The binder covered a largely helical surface of an archaeal metal-dependent transcriptional regulator, where exposed methionines lay among many charged side chains, with short strands and loops at the margins.

Target sequence: MEDYLEAIYDLEMEKGYATTGEISSHLNINPASVTEMIQKLGRLGFVTYKKYRGVALTLKGRKAGESIKKRHDILSTFLMLLGIDKETAERDACKIEHDVDPITLDRLEKFVQFIQDAPHDPKWLKHFRYYIKTGEHPKCNKV

The starting design was a 63-residue minibinder with two helices: SNFFRRRFIINKEIRKLQRILFAIMDAMDRGGLSPEQQRRAEEREAILREQIRELKRELRKMN

Structure prediction before any mutation:
């Protein structure tokens, strides 16, 4: 369900429209399954049909899509802060993002923002990356 | 030169532009625009999509 909302969000932003065929291609899911999920999302108030644009997100659907994308970004950024490469962090964020409780996401968001709002990288982050490479804490004056 | 700060700024700008783009799409969907207003909305839509694409390209180059 969340993967569909994200796909429709991205297709609307990229192309201005989202047909069931494009959603099927984007998600690599057969068209019959896509049609069934779109009908379910319509009943739940997340999507509607627009005559010239195909499947479109409602206001409720857009808020959900934005939230899903933000959650992914928070998780992937946190993993990159730990020193994980971008490609691995984004892949692993996709694997875990649906299983993380709201309080955990709230704290991760605040932690990530705390780092991002700083003009310079925190010294403890540089010390942590040194520890990743060496297995040792840096000396006071060396990192 | 904070990599995470730069990435955050770019992502924040993308989300801002996406909200504006949705507002324009909603205005066109409601109807009642003159032909001139419709053309202007479509032009703004195209500009915003290109701006979003450029910012996404910039994000992909970061690493």
């Amino acid at each position: 369900m969340e993967d569909y909302l994200e796909a429709i969000y991205d297709l609307e932003m990229e192309k201005g429209y989202a047909t069931t065929g494009e959603i099927s291609s984007h998600l690599n899911i057969n068209p019959a399954s896509v049609t069934e999920m779109i009908q379910k999302l319509g009943r739940l108030g997340f999507v509607t049909y627009k005559k010239y644009r195909g499947v479109a997100l409602t206001l409720k659907g857009r808020k959900a899509g934005e939230s899903i994308k933000k959650r992914h970004d928070i998780l992937s950024t946190f993993l990159m802060l730990l020193g994980i490469d971008k490609e691995t962090a984004e892949r692993d964020a996709c694997k875990i993002e649906h299983d993380v409780d709201p309080i955990t996401l709230d704290r991760l968001e605040k932690f990530v923002q705390f780092i991002q709002d700083a003009p310079h990288d925190p010294k403890w982050l540089k010390h942590f990356r040194y520890y990743i490479k060496t297995g040792e804490h840096p000396k006071c004056n060396k990192v | 030169s904070n990599f995470f700060r730069r990435r955050f700024i770019i992502n924040k700008e993308i989300r801002k532009l996406q909200r504006i783009l949705f507002a324009i799409m909603d205005a066109m969907d409601r109807g009642g625009l003159s032909p001139e207003q419709q053309r202007r909305a479509e032009e703004r839509e195209a500009i915003l999509r290109e701006q979003i694409r450029e910012l996404k390209r910039e994000l992909r180059k970061m690493n």

The effect of each mutation was inferred from a modelled interface, so structures and outcomes alike were computed, not measured.

## Design 1

Mutating binder Phe8 to Arg and Phe22 to Tyr, both in the first helix, improved the modelled interface. Arg8 still rested against target Gln116 and added a salt bridge to Asp117. Tyr22 kept the ring's contacts with target Tyr9, Glu12, Met13 and Arg62 while gaining a hydrogen bond to Glu12. Each mutation added a polar interaction without sacrificing packing, so either could have helped. Both were carried forward.

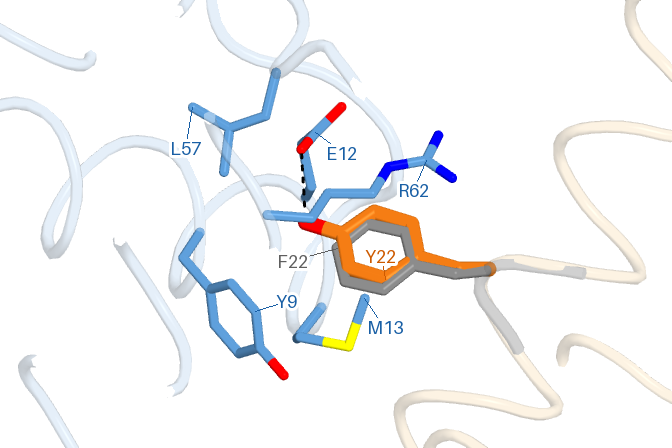
Binder Phe22 (gray) to Tyr (orange), with target Tyr9, Glu12, Met13 and Arg62 in blue. Throughout, dashed lines are the polar contacts of just the one model drawn; only those that persist from model to model count as bonds in the text.

## Design 2

Arg8 to Lys with Arg49 to Leu greatly reduced predicted binding. Lys8 preserved the arginine's contacts. Leu49, in the second helix, lay against target Met13, Glu14 and Lys15 but could not replace the hydrogen bonds from Arg49 to the backbone of Glu12 and Met13, the likelier source of the loss.

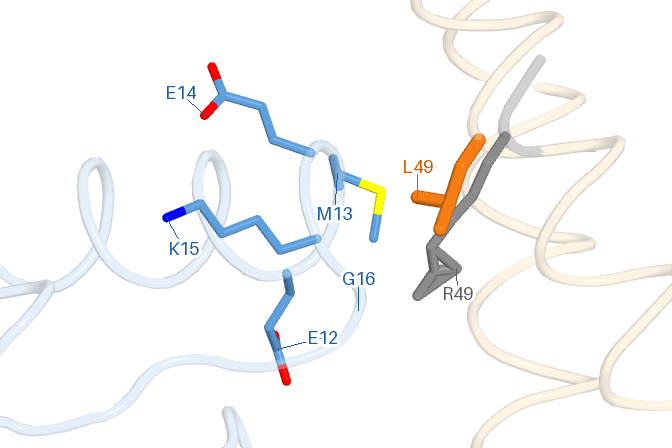
Arg49 to Leu beside target Glu12 through Gly16.

## Design 3

The predicted effect of Asn11 to Leu and Gln18 to Ala was positive. Leu11 exchanged a hydrogen bond with target Asp73 for packing, while Ala18 lost a hydrogen bond to target Tyr9 but still touched Met13. Binder Arg49 gained packing against target Met13 and Lys15, so a closer fit may have outweighed the lost bonds. This became the best design so far.

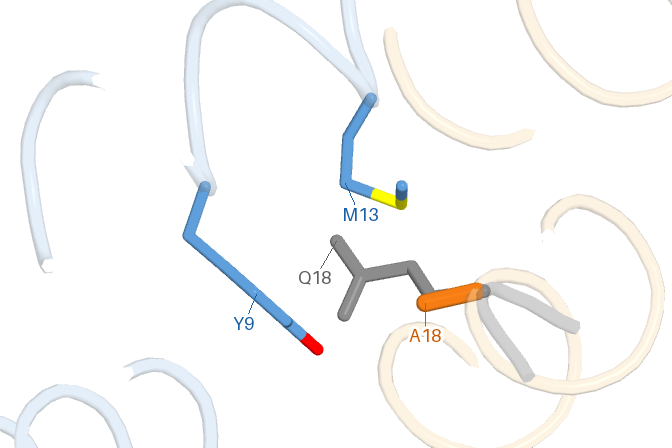
Gln18 to Ala near target Tyr9 and Met13.

## Design 4

With Phe4 to Met and Tyr22 to Glu, the modelled interface deteriorated sharply, and the binder could not be placed reliably. Phe4 had covered target Thr77, Met80 and Leu81. Removing both rings probably cost packing, and Glu22 would have brought a negative charge near target Glu12.

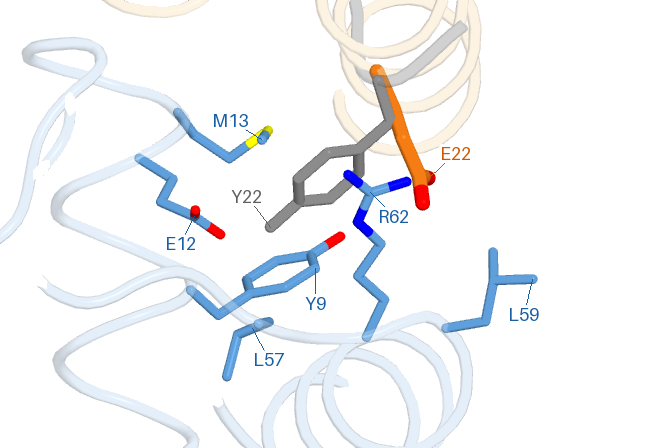
Tyr22 to Glu, laid onto the earlier design's pose, with target Tyr9, Glu12, Met13 and Arg62.

## Design 5

Met25 to Arg and Arg30 to Ala left predicted binding essentially unchanged and were not kept. Like the methionine, Arg25 lay against target Arg53. It also hydrogen-bonded to the target's Gly16 backbone, a gain perhaps offset by repulsion between the arginines. Binder position 30 made no lasting contact in either form.

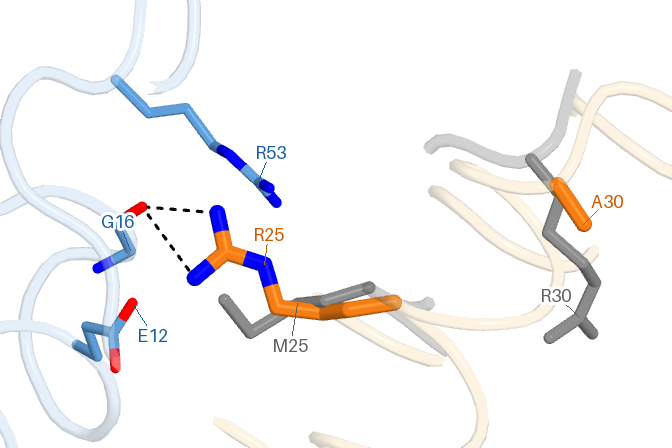
Met25 to Arg and Arg30 to Ala, with target Glu12, Gly16 and Arg53.

## Design 6

Leu21 to Phe with Tyr22 to Glu was predicted to destabilize the complex severely, leaving its arrangement uncertain. Leu21 had touched target Met13, where a ring might fit poorly, but the resemblance to design 4 pointed to the loss of Tyr22.

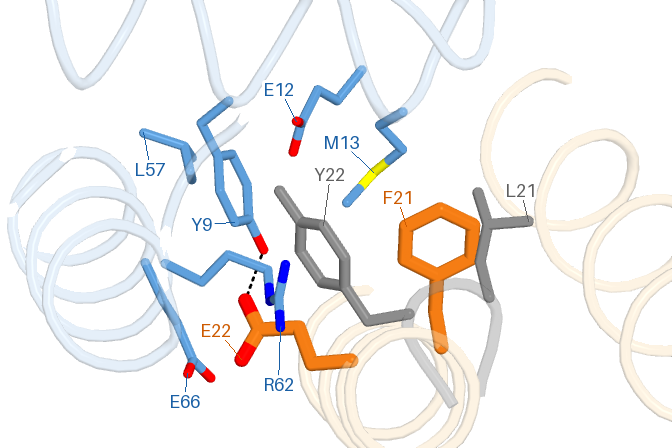
Tyr22 to Glu and Leu21 to Phe, with target Tyr9, Glu12, Met13 and Arg62.

## Design 7

Predicted binding was much reduced by Asp26 to Glu and Met62 to Gln. Asp26 had formed a salt bridge with target Arg62, which Glu26 only grazed. Binder position 62 kept its backbone hydrogen bond to target Lys86, suggesting that the extra length of Glu26 mattered despite its unchanged charge.

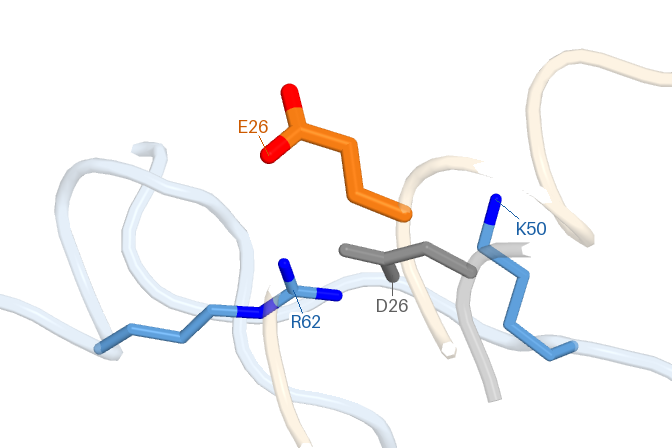
Asp26 to Glu beside target Lys50 and Arg62.

## Design 8

Phe3 to Ile and Tyr22 to Asn had a strongly negative predicted effect, and no dependable binding mode emerged. Phe3 had leaned on target Met80. Because asparagine is neutral, lost ring packing offered a broader explanation than charge repulsion for the results at binder position 22, although each involved a second mutation.

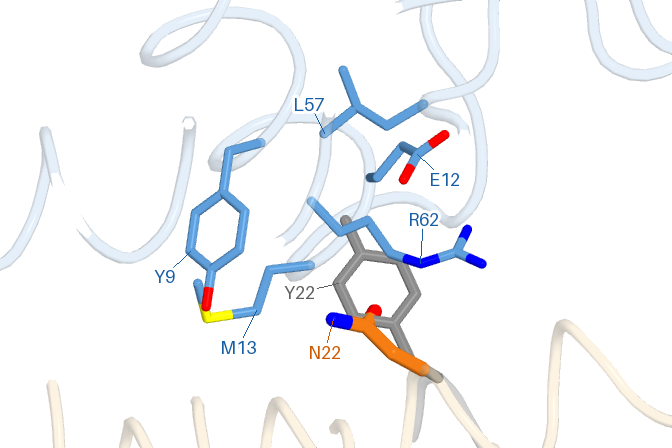
Tyr22 to Asn among target Tyr9, Glu12, Met13 and Arg62.

## Design 9

The modelled interface deteriorated when Met25 to Arg was paired with Arg49 to Leu. Arg25 hydrogen-bonded to the target backbone at Glu12 and Gly16, but Leu49 again gave up the bonds to Glu12 and Met13. Since Arg25 had been tolerated in design 5, losing Arg49 was the more probable cause.

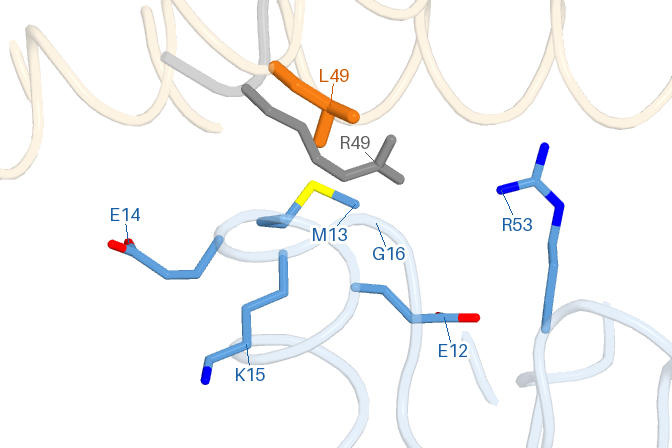
Arg49 to Leu with target Glu12 through Gly16 and Arg53.

## Design 10

Phe4 to Trp and Arg44 to Gln reduced predicted binding. The larger ring kept its contacts with target Thr77, Met80 and Leu81 and reached Ile115 and Gln116, but binder Ser1 lost its backbone hydrogen bond to target Asp121. Binder position 44 had no persistent target contact, so the tryptophan may have unsettled the binder's N-terminus.

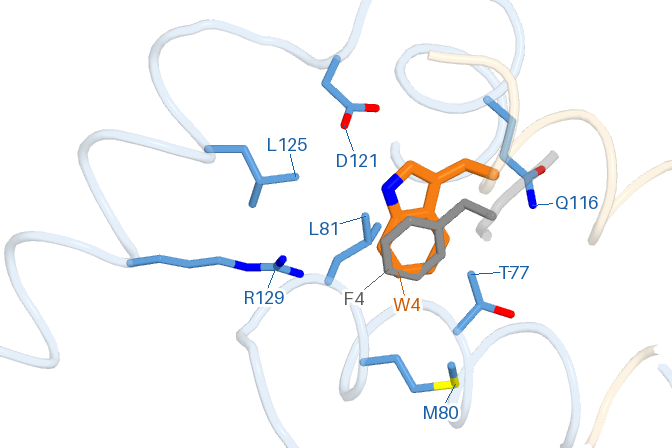
Phe4 to Trp near target Thr77, Met80, Leu81 and Gln116.

## Design 11

Arg15 to Asn and Ile52 to Trp were predicted to stabilize the complex. Binder position 15 only brushed the target before and after. Ile52 had touched target Met13, whereas Trp52 spanned Met13 and Glu14, and binder Ala18 gained contact with target Tyr9. Broader packing plausibly compensated for salt bridges lost elsewhere. Both mutations joined the best design so far.

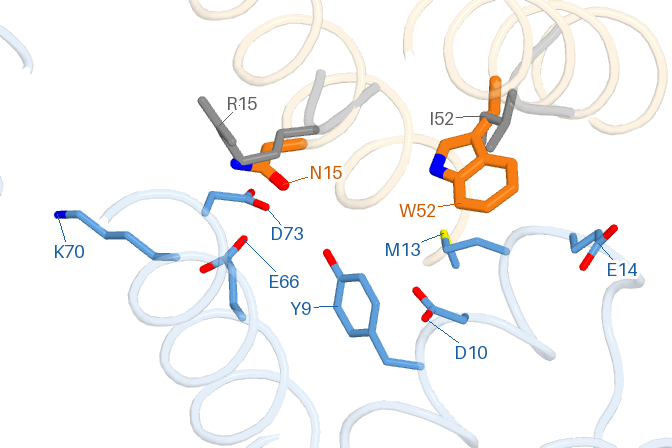
Ile52 to Trp and Arg15 to Asn, with target Tyr9, Met13, Glu14 and Glu66.

## Design 12

For Ser1 to Trp with Arg60 to Lys, the predicted effect was negative. Trp1 reached target Ile115, Pro122 and Leu125 but lost the serine's contact with His120 and backbone hydrogen bond to Asp121. Lys60 retained a backbone bond to target Lys86. Added bulk apparently did not make up for the altered N-terminal contacts.

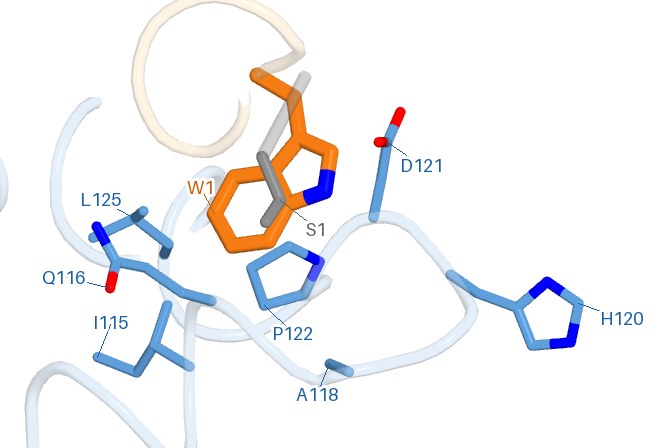
Ser1 to Trp near target Ile115, His120, Asp121 and Pro122.

## Design 13

The modelled interface deteriorated markedly with Arg7 to His and Ala18 to Phe. His7 stayed against target Met80 but lacked the arginine's hydrogen bond to Thr77. Phe18 extended beyond target Tyr9 and Met13 to Glu66, and binder Arg60 lost its backbone bond to target Lys86. Either the shorter His7 or crowding by Phe18 could have been responsible.

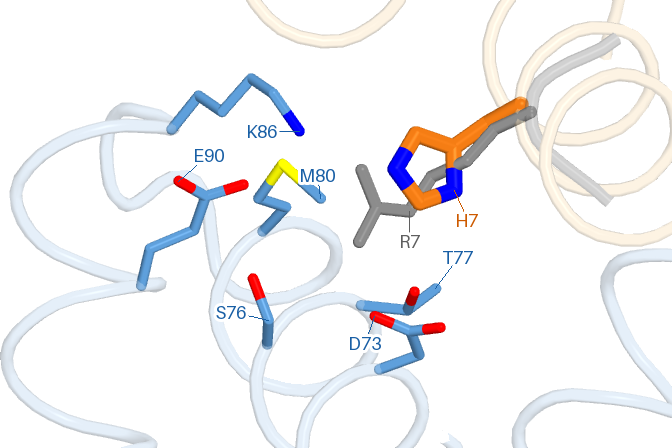
Arg7 to His with target Asp73, Thr77, Met80 and Glu90.

## Design 14

Arg49 to Glu and Trp52 to His greatly reduced predicted binding and left the binder's position unresolved. A glutamate side chain cannot donate the hydrogen bonds that Arg49 made to the target backbone, and histidine offers less surface to target Met13 and Glu14. Both may have contributed.

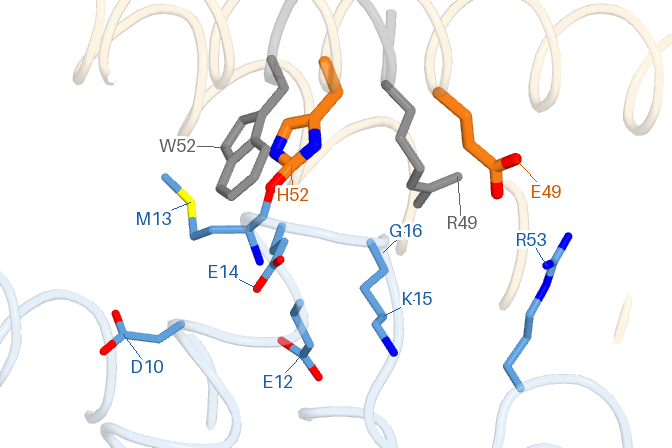
Arg49 to Glu and Trp52 to His beside target Glu12 through Gly16.

## Design 15

Leu21 to Ile and Met28 to Gln had a roughly neutral predicted effect and were not retained. Ile21 maintained the hydrophobic contact with target Met13, and binder position 28 remained at the fringe of target Arg53.

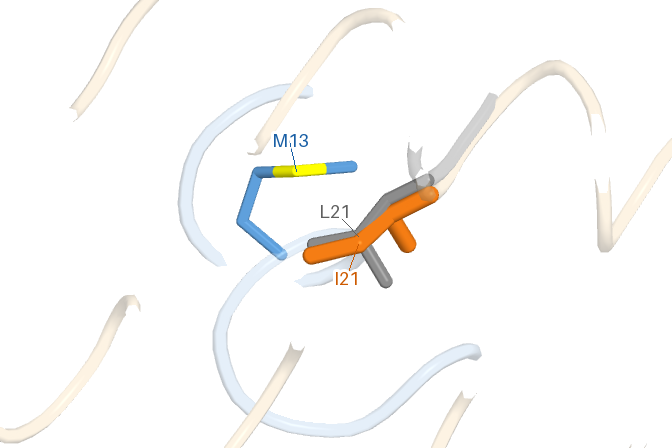
Leu21 to Ile beside target Met13.

## Design 16

Asp26 to Phe with Arg53 to Gly was predicted to destabilize the complex. Phe26 traded salt bridges with target Lys50 and Arg62 for packing against Thr58 and Leu59, and binder Asp29 also lost its bridge to target Lys50. Binder Gly53 lacked the arginine's hydrogen bond to the target's Glu14 backbone and may have weakened the second helix. These effects could not be separated.

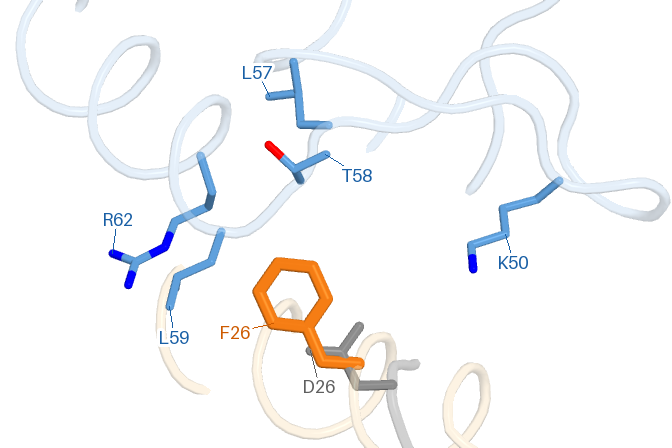
Asp26 to Phe with target Lys50, Thr58, Leu59 and Arg62.

## Design 17

Predicted binding was reduced by Phe4 to Trp and Tyr22 to Phe. Phe22 kept the ring packing but not the hydrogen bond to target Glu12. Trp4 again spread across more of the target, while binder Ser1 lost its bond to target Asp121 and binder Phe3 left target Met80. The value of the hydroxyl alone remained uncertain.

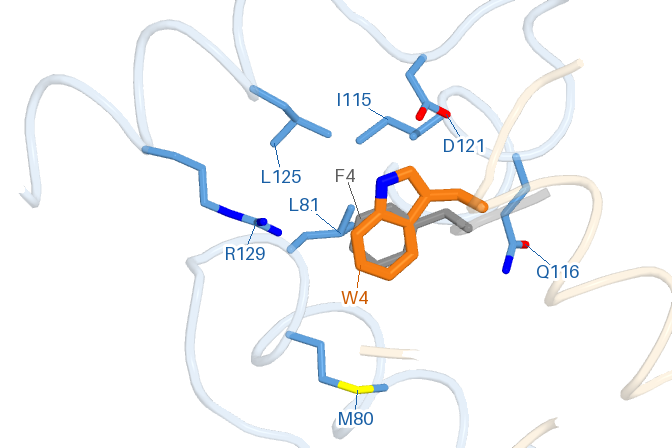
Phe4 to Trp near target Met80, Leu81, Ile115 and Asp121.

## Design 18

The predicted effect of Phe4 to Trp with Trp52 to Ile was strongly negative. Trp4 reached as far as target Leu125, and binder Ser1 again lost its hydrogen bond. Ile52 no longer touched target Glu14, and binder Ala18 parted from target Tyr9. The decline exceeded those of the other Trp4 designs, suggesting that Trp52 contributed to the interface.

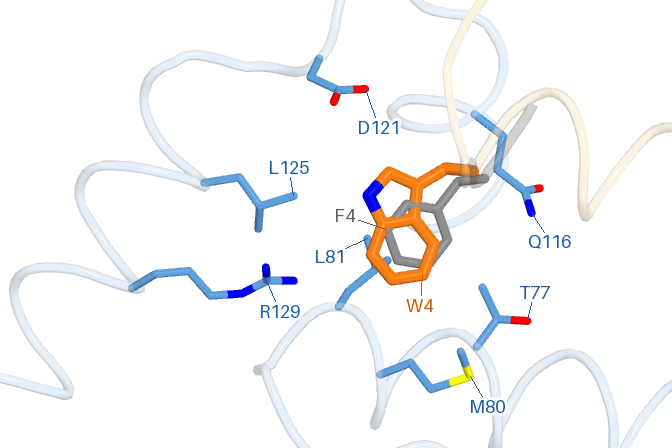
Phe4 to Trp with target Thr77, Met80, Leu81 and Leu125.

## The final design and the target's preferences

Design 11 was the best overall, with predicted binding greatly improved over the start. It carried Phe8 to Arg, Asn11 to Leu, Arg15 to Asn, Gln18 to Ala, Phe22 to Tyr and Ile52 to Trp, and its interface was modelled with confidence.

Final sequence: SNFFRRRRIILKEINKLARILYAIMDAMDRGGLSPEQQRRAEEREAILREQWRELKRELRKMN

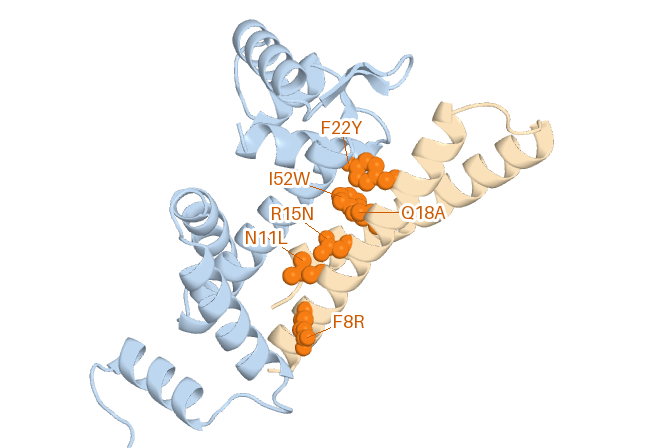
The final complex, with the target pale blue, the binder pale orange and side chains that differ from the start as orange spheres.

Because mutations came in pairs, preferences at single positions remained inferences. The predictions favored surrounding target Met13 with an aromatic ring at binder position 22, ideally a tyrosine bonding to target Glu12, a broad tryptophan at 52, a small residue at 18 and an aliphatic one at 21. Nearby, they favored binder arginines at 49 and possibly 53 as donors to the target backbone. Around target Met80, they favored binder Phe4, with Arg7 reaching target Thr77 and Ser1 bonded to target Asp121. Complementary charges completed the modelled interface: binder Asp26 and Asp29 faced the target's Lys50, Arg53 and Arg62, while binder Arg8 and Arg19 met target Asp117 and Glu66.

The predictions disfavored binders with a polar, nonaromatic residue at 22, leucine or glutamate at 49, a longer or aromatic replacement for Asp26, a smaller residue at 52, or added bulk at 1, 4 or 18, even where that bulk touched more of the target.